# Reading the interface of a minibinder for a DUF922 protein

The target is a DUF922 domain-containing protein from Panacibacter: MKKAFIIISIIFSILPHKIFCQDTINWRPSYKLTWQDFRAKPDEASEFGALSDCSISYSFIYKDDSLSFKIASLFTRSKSWLKFRDDTILLKHEQGHFDINELFTRKLKKAFKAYSFNPVSVNKDLEAIFNKVWEEKKAFDARYDKETDHSINKAKQLEWSEMIATELNDLNEFK

The starting binder has 69 residues: MSDADVVEIERDGPPDENARAFFDLVREAIADGAPVRAQITLDDPTDPRDDEPVFVRARIRVERLPDDD

Predicted starting complex, target first:
């Protein structure tokens, strides 16, 4: 049984994952976005150089009066675009958006894990937790874009990239 | 065993209204005691204007699972 588990792990490590073919990818600490992750036709009418289509997905299984959940930070390649594929600061800025999405995914996991289960009010309580964390994420995203001037302020971009990395590390147990 | 029952919804709206719709569907699905798998994905494409109303796409799937399979 343990030998079969080891063989399965080796096969997963050797076989090329279909990560390049996947349209929606999970955030991972080992993977940074590249130009090939932005596959939508750029919106030439937009005044901005990029759009990252990030999302948060959460799932529960309700069974035997218990609830389990999983939450994931996602990036959708077919809905994300870049106008300038030689602007490495712009690419780092878009990575920052995906990192913020992961940061708030971790904050949501932390809040749900800390939640004291109440079977009478659980749906209302989970809804309230979700709405609070979402409002915090929108404010954080807005500050990010405002202070970095959408990647144009390079000094602020560096400061934010370092701050986001620090906050992700502080929540590493919720990855 | 009854047939698998799946509800899939895509909607645009404020995040709090999308969450409300999701949890209402979950509540209905668990009412008969069968196991339920429920998922919501909220899209948040980057929007450089911070003064616009927030409307997000939600993709919701609620699935009643068979007990004895």
């Amino acid at each position: 049984m343990k030998k079969a588990f080891i063989i399965i792990s080796i096969i997963f490590s050797i076989l090329p994952h279909k990560i390049f073919c996947q349209d929606t990818i999970n955030w991972r600490p080992s993977y940074k976005l590249t130009w090939q992750d932005f596959r939508a036709k750029p919106d030439e009418a937009s005044e901005f150089g990029a759009l990252s289509d990030c999302s948060i997905s959460y799932s529960f299984i309700y069974k035997d009066d218990s609830l389990s959940f999983k939450i994931a930070s996602l990036f959708t390649r077919s809905k994300s675009w870049l106008k300038f594929r030689d602007d490495t600061i712009l690419l780092k800025h878009e990575q920052g958006h995906f990192d913020i999405n992961e940061l708030f995914t971790r904050k949501l996991k932390k809040a749900f894990k800390a939640y004291s289960f109440n079977p009478v009010s659980v749906n209302k309580d989970l809804e309230a937790i979700f709405n609070k964390v979402w409002e915090e994420k929108k404010a954080f995203d807005a500050r990010y874009d405002k202070e970095t001037d959408h990647s144009i302020n390079k000094a602020k971009q560096l400061e934010w990239s370092e701050m986001i990395a620090t906050e992700l590390n502080d929540l590493n147990e919720f990855k | 065993m009854s047939d698998a029952d799946v509800v899939e919804i895509e909607r645009d709206g404020p995040p709090d209204e999308n969450a409300r719709a999701f949890f209402d569907l979950v509540r209905e699905a668990i009412a008969d005691g069968a196991p339920v798998r429920a998922q919501i994905t909220l899209d948040d494409p980057t929007d450089p204007r911070d003064d616009e109303p927030v409307f997000v796409r939600a993709r919701i799937r609620v699935e009643r699972l068979p007990d004895d399979d």

The binder's second strand pairs with the target's backbone from Cys54 to Tyr62. Its first helix lies against target Tyr58, Phe60 and a helical face running from Asn123 to Trp134. All structures and binding changes here are computed, not measured.

Each candidate makes one or more swaps in the current lead, the best binder so far.

## The paired strand and the helix beside it

Q: Binder Arg37, on the paired strand, only grazes target Phe60 and Ile61. Does R37E help or hurt predicted binding?

A: It hurts badly. The variant has no reliable modelled placement. The charge reversal may be responsible, but arginine's faint contacts do not explain so large a loss.

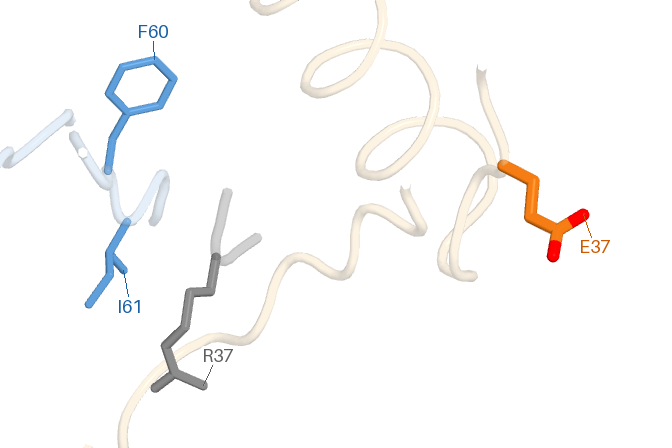
R37E laid onto the earlier pose, with the old side chain gray, the new one orange, and target Phe60 and Ile61 blue. In every panel, a dashed line is a polar contact in that particular model; some don't hold up in repeat predictions, and the text doesn't count them.

Q: Binder helix residue Phe22 rests on target Phe60, and loop residue Val54 on target Lys138. Is F22K with V54I worth synthesizing for tighter binding?

A: No, it is predicted to bind far worse, and its position on the target is uncertain. Trading an aromatic contact for a charge is a plausible cause, though neither swap is tested alone.

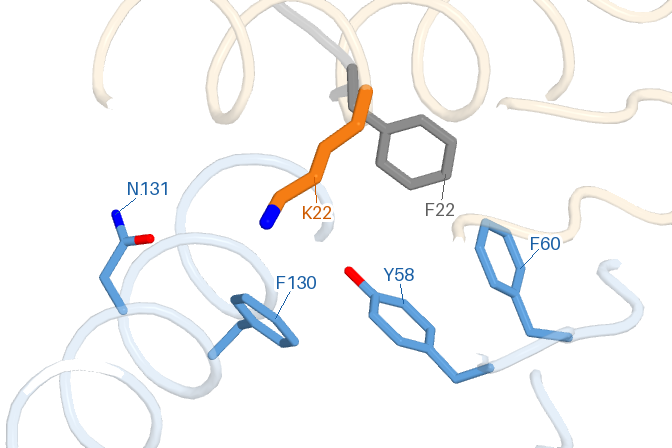
F22K with target Tyr58, Phe60, Phe130 and Asn131.

Q: Binder helix residue Phe23 nestles among target Tyr58, Phe60, Asn123, Leu126 and Glu127. On the strand, Val36 pairs with target Tyr62, and Pro45 touches target Leu51 and Asp53. With F23L, V36I and P45N, is binding tighter or looser than the current lead's?

A: Much looser, by prediction. The binder shifts, and Leu23 reaches only target Asn123 and Leu126. Ile36 keeps the backbone pairing, while Asn45 finds no lasting partner. Lost aromatic packing and lost proline rigidity could both contribute.

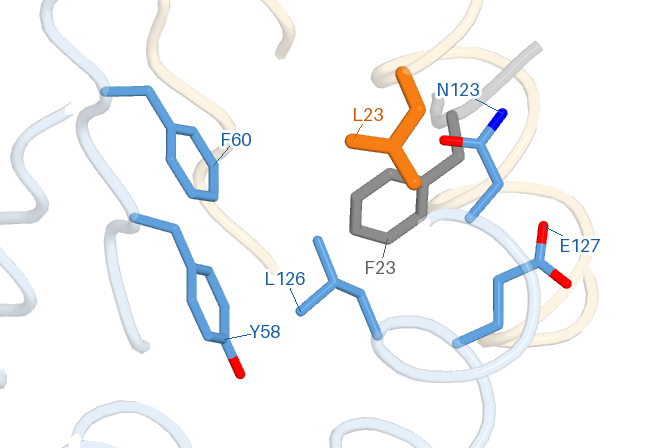
F23L with target Tyr58, Phe60, Asn123, Leu126 and Glu127.

Q: Binder Phe23 bridges the target's strand and helix. Say whether F23I alone raises binding.

A: It doesn't; predicted binding falls sharply, and no dependable pose emerges. Hydrophobicity alone seems insufficient, perhaps because branched isoleucine cannot cover the same surface as a flat ring.

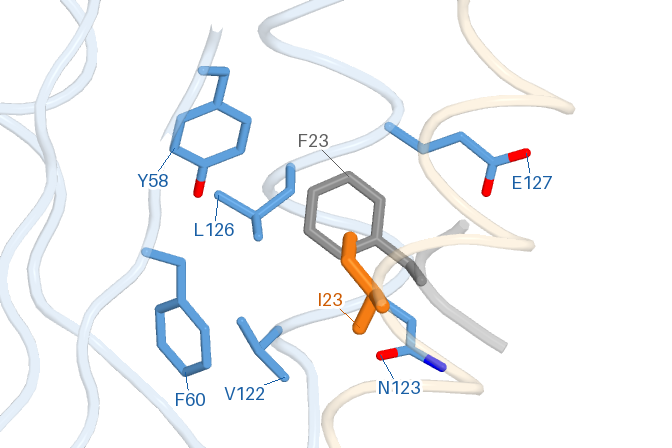
F23I with target Tyr58, Phe60, Val122, Asn123, Leu126 and Glu127.

Q: Binder helix residue Asp16 brushes target Glu127 and Asn131, loop residue Pro35 touches target Lys63, and strand residue Ala38 pairs with and leans on target Phe60. Are D16N, P35R and A38F together predicted to strengthen or weaken binding?

A: Neither; predicted binding stays about the same. Asn16 remains peripheral, Arg35 lies against the like-charged target Lys63, and Phe38 keeps the backbone bond without the packing. Contacts gained and lost elsewhere may cancel.

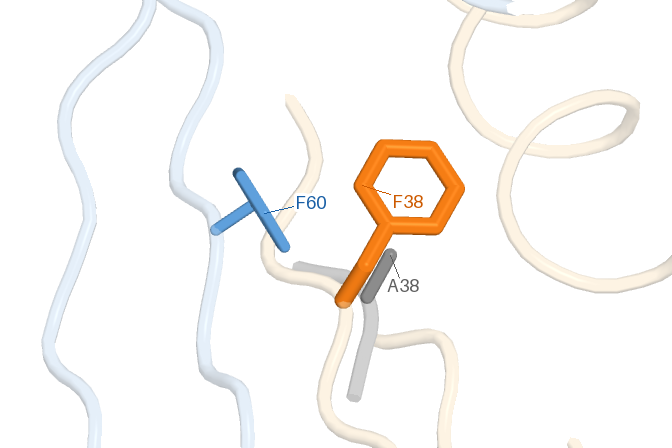
A38F with target Phe60.

Q: Binder Ala19, in the helix, touches target Phe130, while Ala38 meets target Phe60. Claim: a candidate with A19L and A38S binds about as well as the current lead. True or false?

A: False; it is predicted to bind worse. Both positions keep their contacts, but binder Val54 leaves target Lys138, and binder Arg57 approaches the like-charged target Lys79. Extra bulk or a hydroxyl may fit poorly against these rings.

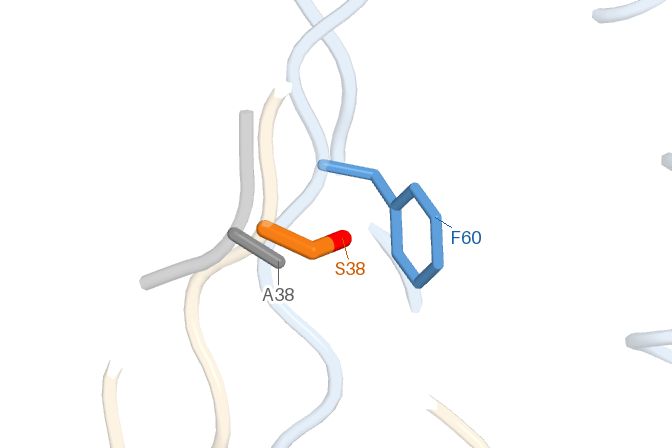
A38S with target Phe60.

Q: Binder Phe23 has target Leu126 and Glu127 among its neighbours. Does F23E help or hurt?

A: It hurts predicted binding severely, leaving no trustworthy pose. Glutamate probably forfeits the ring's packing while bringing a negative charge to a largely nonpolar patch beside target Glu127.

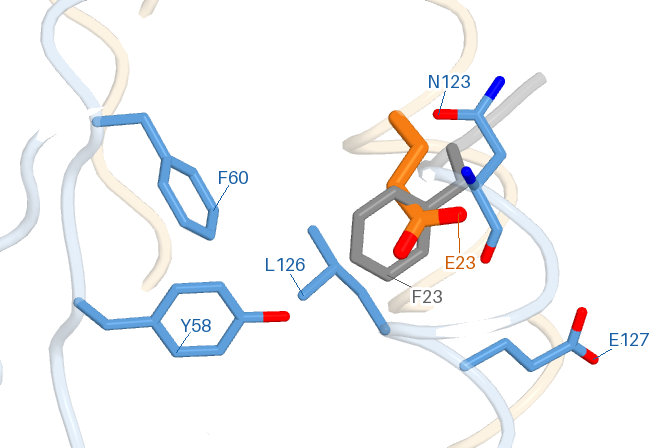
F23E with target Tyr58, Phe60, Asn123, Leu126 and Glu127.

Q: Binder Phe23 fills that patch, while strand residue Leu42 pairs with target Ile56 and touches target Phe130 and Trp134. Is F23Y with L42Y worth making for tighter binding?

A: No, it is expected to bind worse. Tyr42 keeps leucine's contacts, but Tyr23 only skims target Tyr58 and Asn123, and binder Asp43 loses its salt bridge to target Lys79. The hydroxyl at 23 may be hard to accommodate, though either swap could contribute.

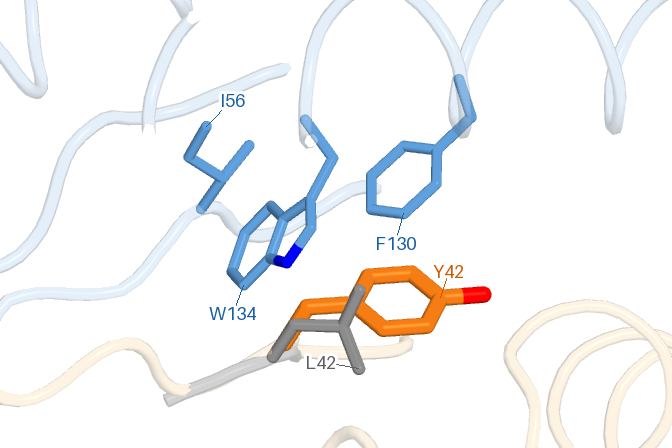
L42Y with target Ile56, Phe130 and Trp134.

## The loop after the strand, and the helix end

Q: Binder loop residue Asp47 has no consistent target contact. Does the D47N candidate bind more tightly or more loosely than the current lead?

A: More tightly, by prediction, so D47N is carried forward. Asn47 also lacks a steady partner here, so contacts do not explain the gain. Removing a charge from this acidic stretch of the binder might settle the loop.

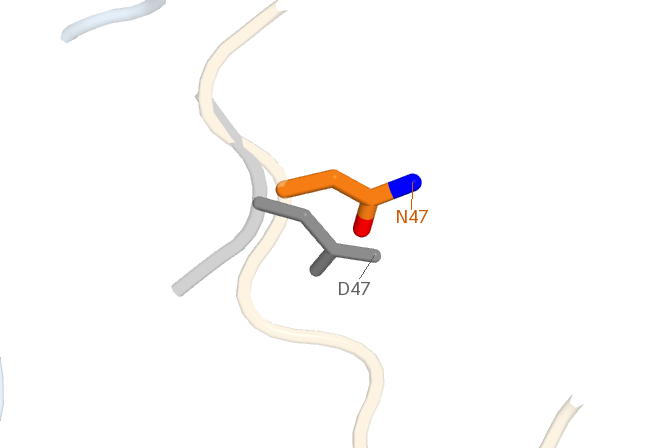
D47N, with no target residue close enough to draw.

Q: Binder helix residue Ile30 touches target Tyr62. Loop residue Thr46 hydrogen-bonds to the backbone of target Ser52 and rests against target His97. Say whether I30M with T46S raises binding.

A: It does in the prediction, and both swaps join the current lead. Their partners are unchanged, although binder Phe23 loses a backbone hydrogen bond to target Asn123. Flexible methionine may fit the tyrosine better, or serine may supply the hydroxyl with less crowding.

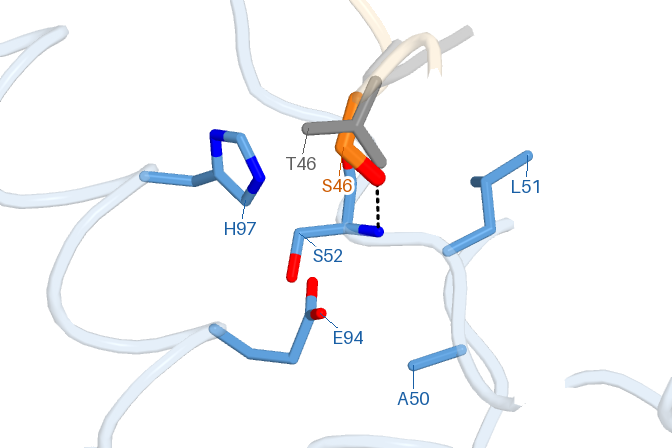
T46S with target Ala50, Leu51, Ser52, Glu94 and His97.

## Around target Tyr58 and Asn123

Q: On the binder strand, Gln39 hydrogen-bonds to target Ser57, and Ile40 pairs with and lies against target Tyr58. Loop residue Arg49 has no regular partner. Are Q39N, I40V and R49E predicted to strengthen or weaken binding?

A: Neither; predicted binding is about level, and the current lead stays. Asn39 bonds to target Ser59 instead, Val40 keeps both interactions, and Glu49 remains free. The shorter strand side chains appear to do comparable work.

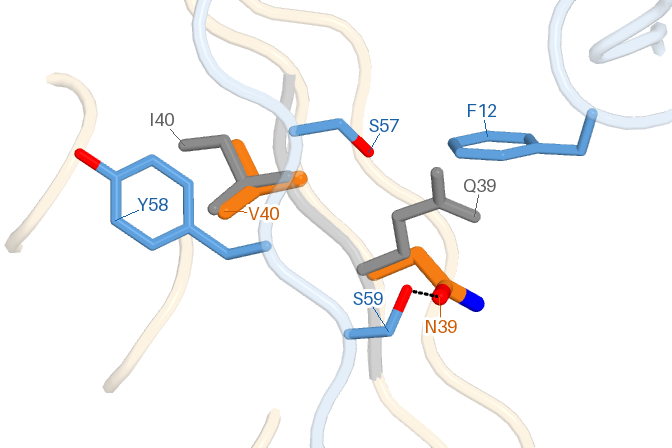
I40V and Q39N with target Phe12, Ser57, Tyr58 and Ser59.

Q: Binder Phe23 now touches target Asn123, Leu126 and Glu127. Its helix neighbour Arg27 grazes that asparagine, and loop residue Pro48 has no stable contact. Claim: F23N, R27L and P48I leave binding about equal. True or false?

A: False; predicted binding is far worse. Leu27 settles against target Asn123 and Ile48 stays free, but Asn23 hardly reaches the target. Losing the ring is the likeliest cause, given the single swaps at 23.

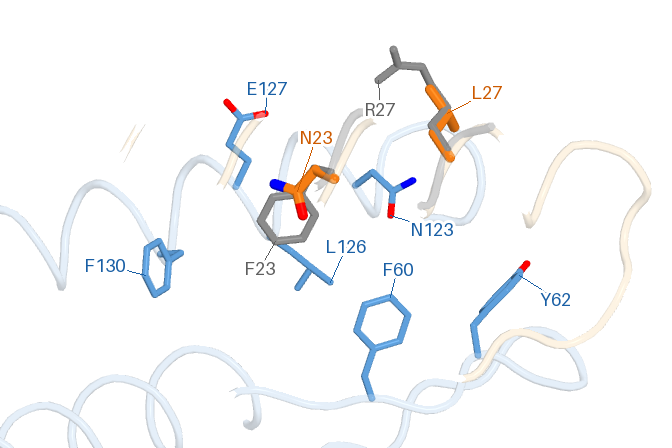
F23N and R27L with target Phe60, Tyr62, Asn123, Leu126, Glu127 and Phe130.

Q: Binder helix residues Val26 and Arg27 only brush target Asn123, while Ile40 sits on target Tyr58. Do V26I, R27D and I40L help or hurt?

A: They help predicted binding, and all three are kept. Ile26 reaches target Tyr62 and Asn123, Asp27 hydrogen-bonds to that asparagine, and Leu40 adds target Phe130 to its contacts. Fuller packing between the target's strand and helix may outweigh the hydrogen bonds lost to target Ser57, though no single swap can be credited.

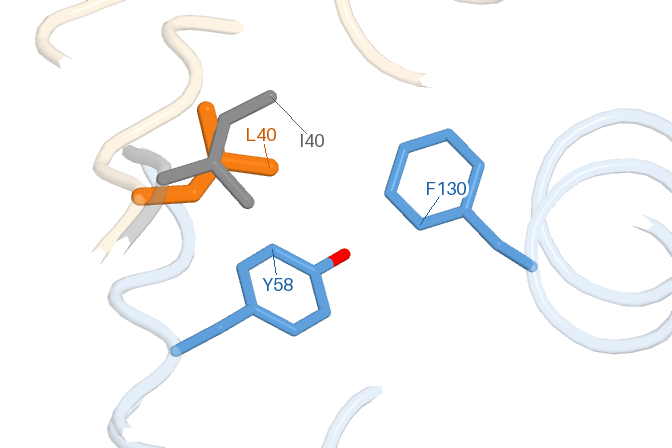
I40L with target Tyr58 and Phe130.

## The rim and the binder's N-terminal region

Q: Binder Asp16 lightly touches target Asn131, and Gln39 now leans on target Ser59. Is D16E with Q39D worth synthesizing for tighter binding?

A: Probably not; predicted binding looks unchanged, so neither is kept. Glu16 rests on target Asn131, and Asp39 hydrogen-bonds to target Ser59. Repulsion between binder Glu16 and target Glu135 may offset these gains.

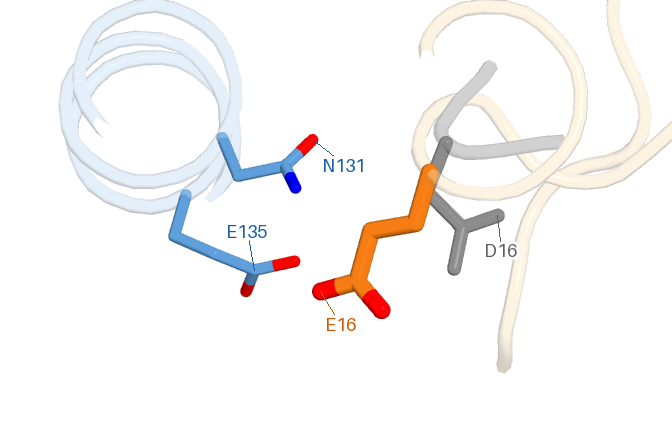
D16E with target Asn131 and Glu135.

Q: Binder Ser2 and Ala4, in the opening loop, and Ile9, in the first strand, make no sustained target contact. Do S2P, A4V and I9V make binding tighter or looser?

A: Neither; the candidate is predicted to bind about as well, and the current lead stands. The new residues also stay off the interface, which probably explains the result, although binder Asp44 loses its salt bridge to target Lys138.

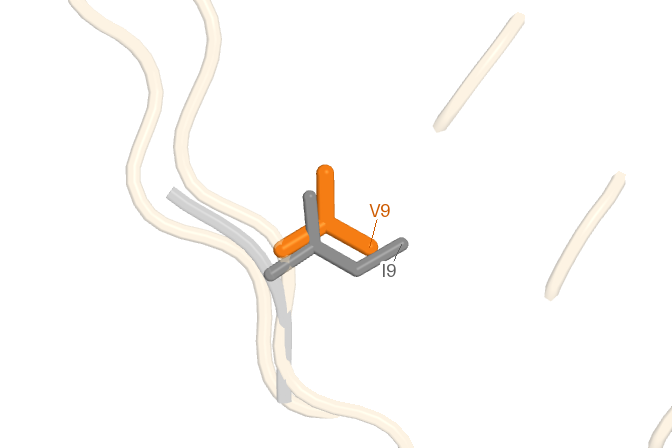
I9V, with no target residue close enough to draw.

## The whole interface

The best design carries V26I, R27D, I30M, I40L, T46S and D47N. It is predicted to bind far better than the start, with a confidently modelled interface.

Its sequence is: MSDADVVEIERDGPPDENARAFFDLIDEAMADGAPVRAQLTLDDPSNPRDDEPVFVRARIRVERLPDDD

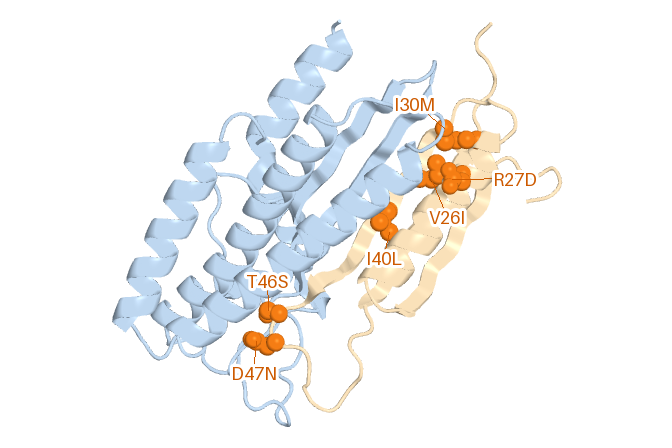
The final complex, with the target pale blue, the binder pale orange and the changed side chains as orange spheres.

The predictions favor a binder that keeps its strand paired with the target through positions 36, 38, 40, 42 and 44. Aliphatic side chains at 40 and 42, both leucine here, cover target Tyr58, Phe130 and Trp134. Binder Asp43 and Asp44 form salt bridges to target lysines, though no swap tests them.

On the binder helix, they favor phenylalanine at 23 and probably at 22, with hydrophobic Ile26 and Met30 against target Tyr62 and Asp27 bonding to target Asn123. In the loop, they favor the small, neutral, polar Ser46 and Asn47. In the final model, Asn47 touches target Phe48 and hydrogen-bonds to target His150 and the backbone of target Ala50. Of the retained swaps, only D47N is tested alone.

The predictions argue against replacing binder Phe23 or reversing the charge of Arg37. Less certainly, because these swaps come in combinations, they also discourage lysine at 22, tyrosine at 42, and leucine at 19 together with serine at 38.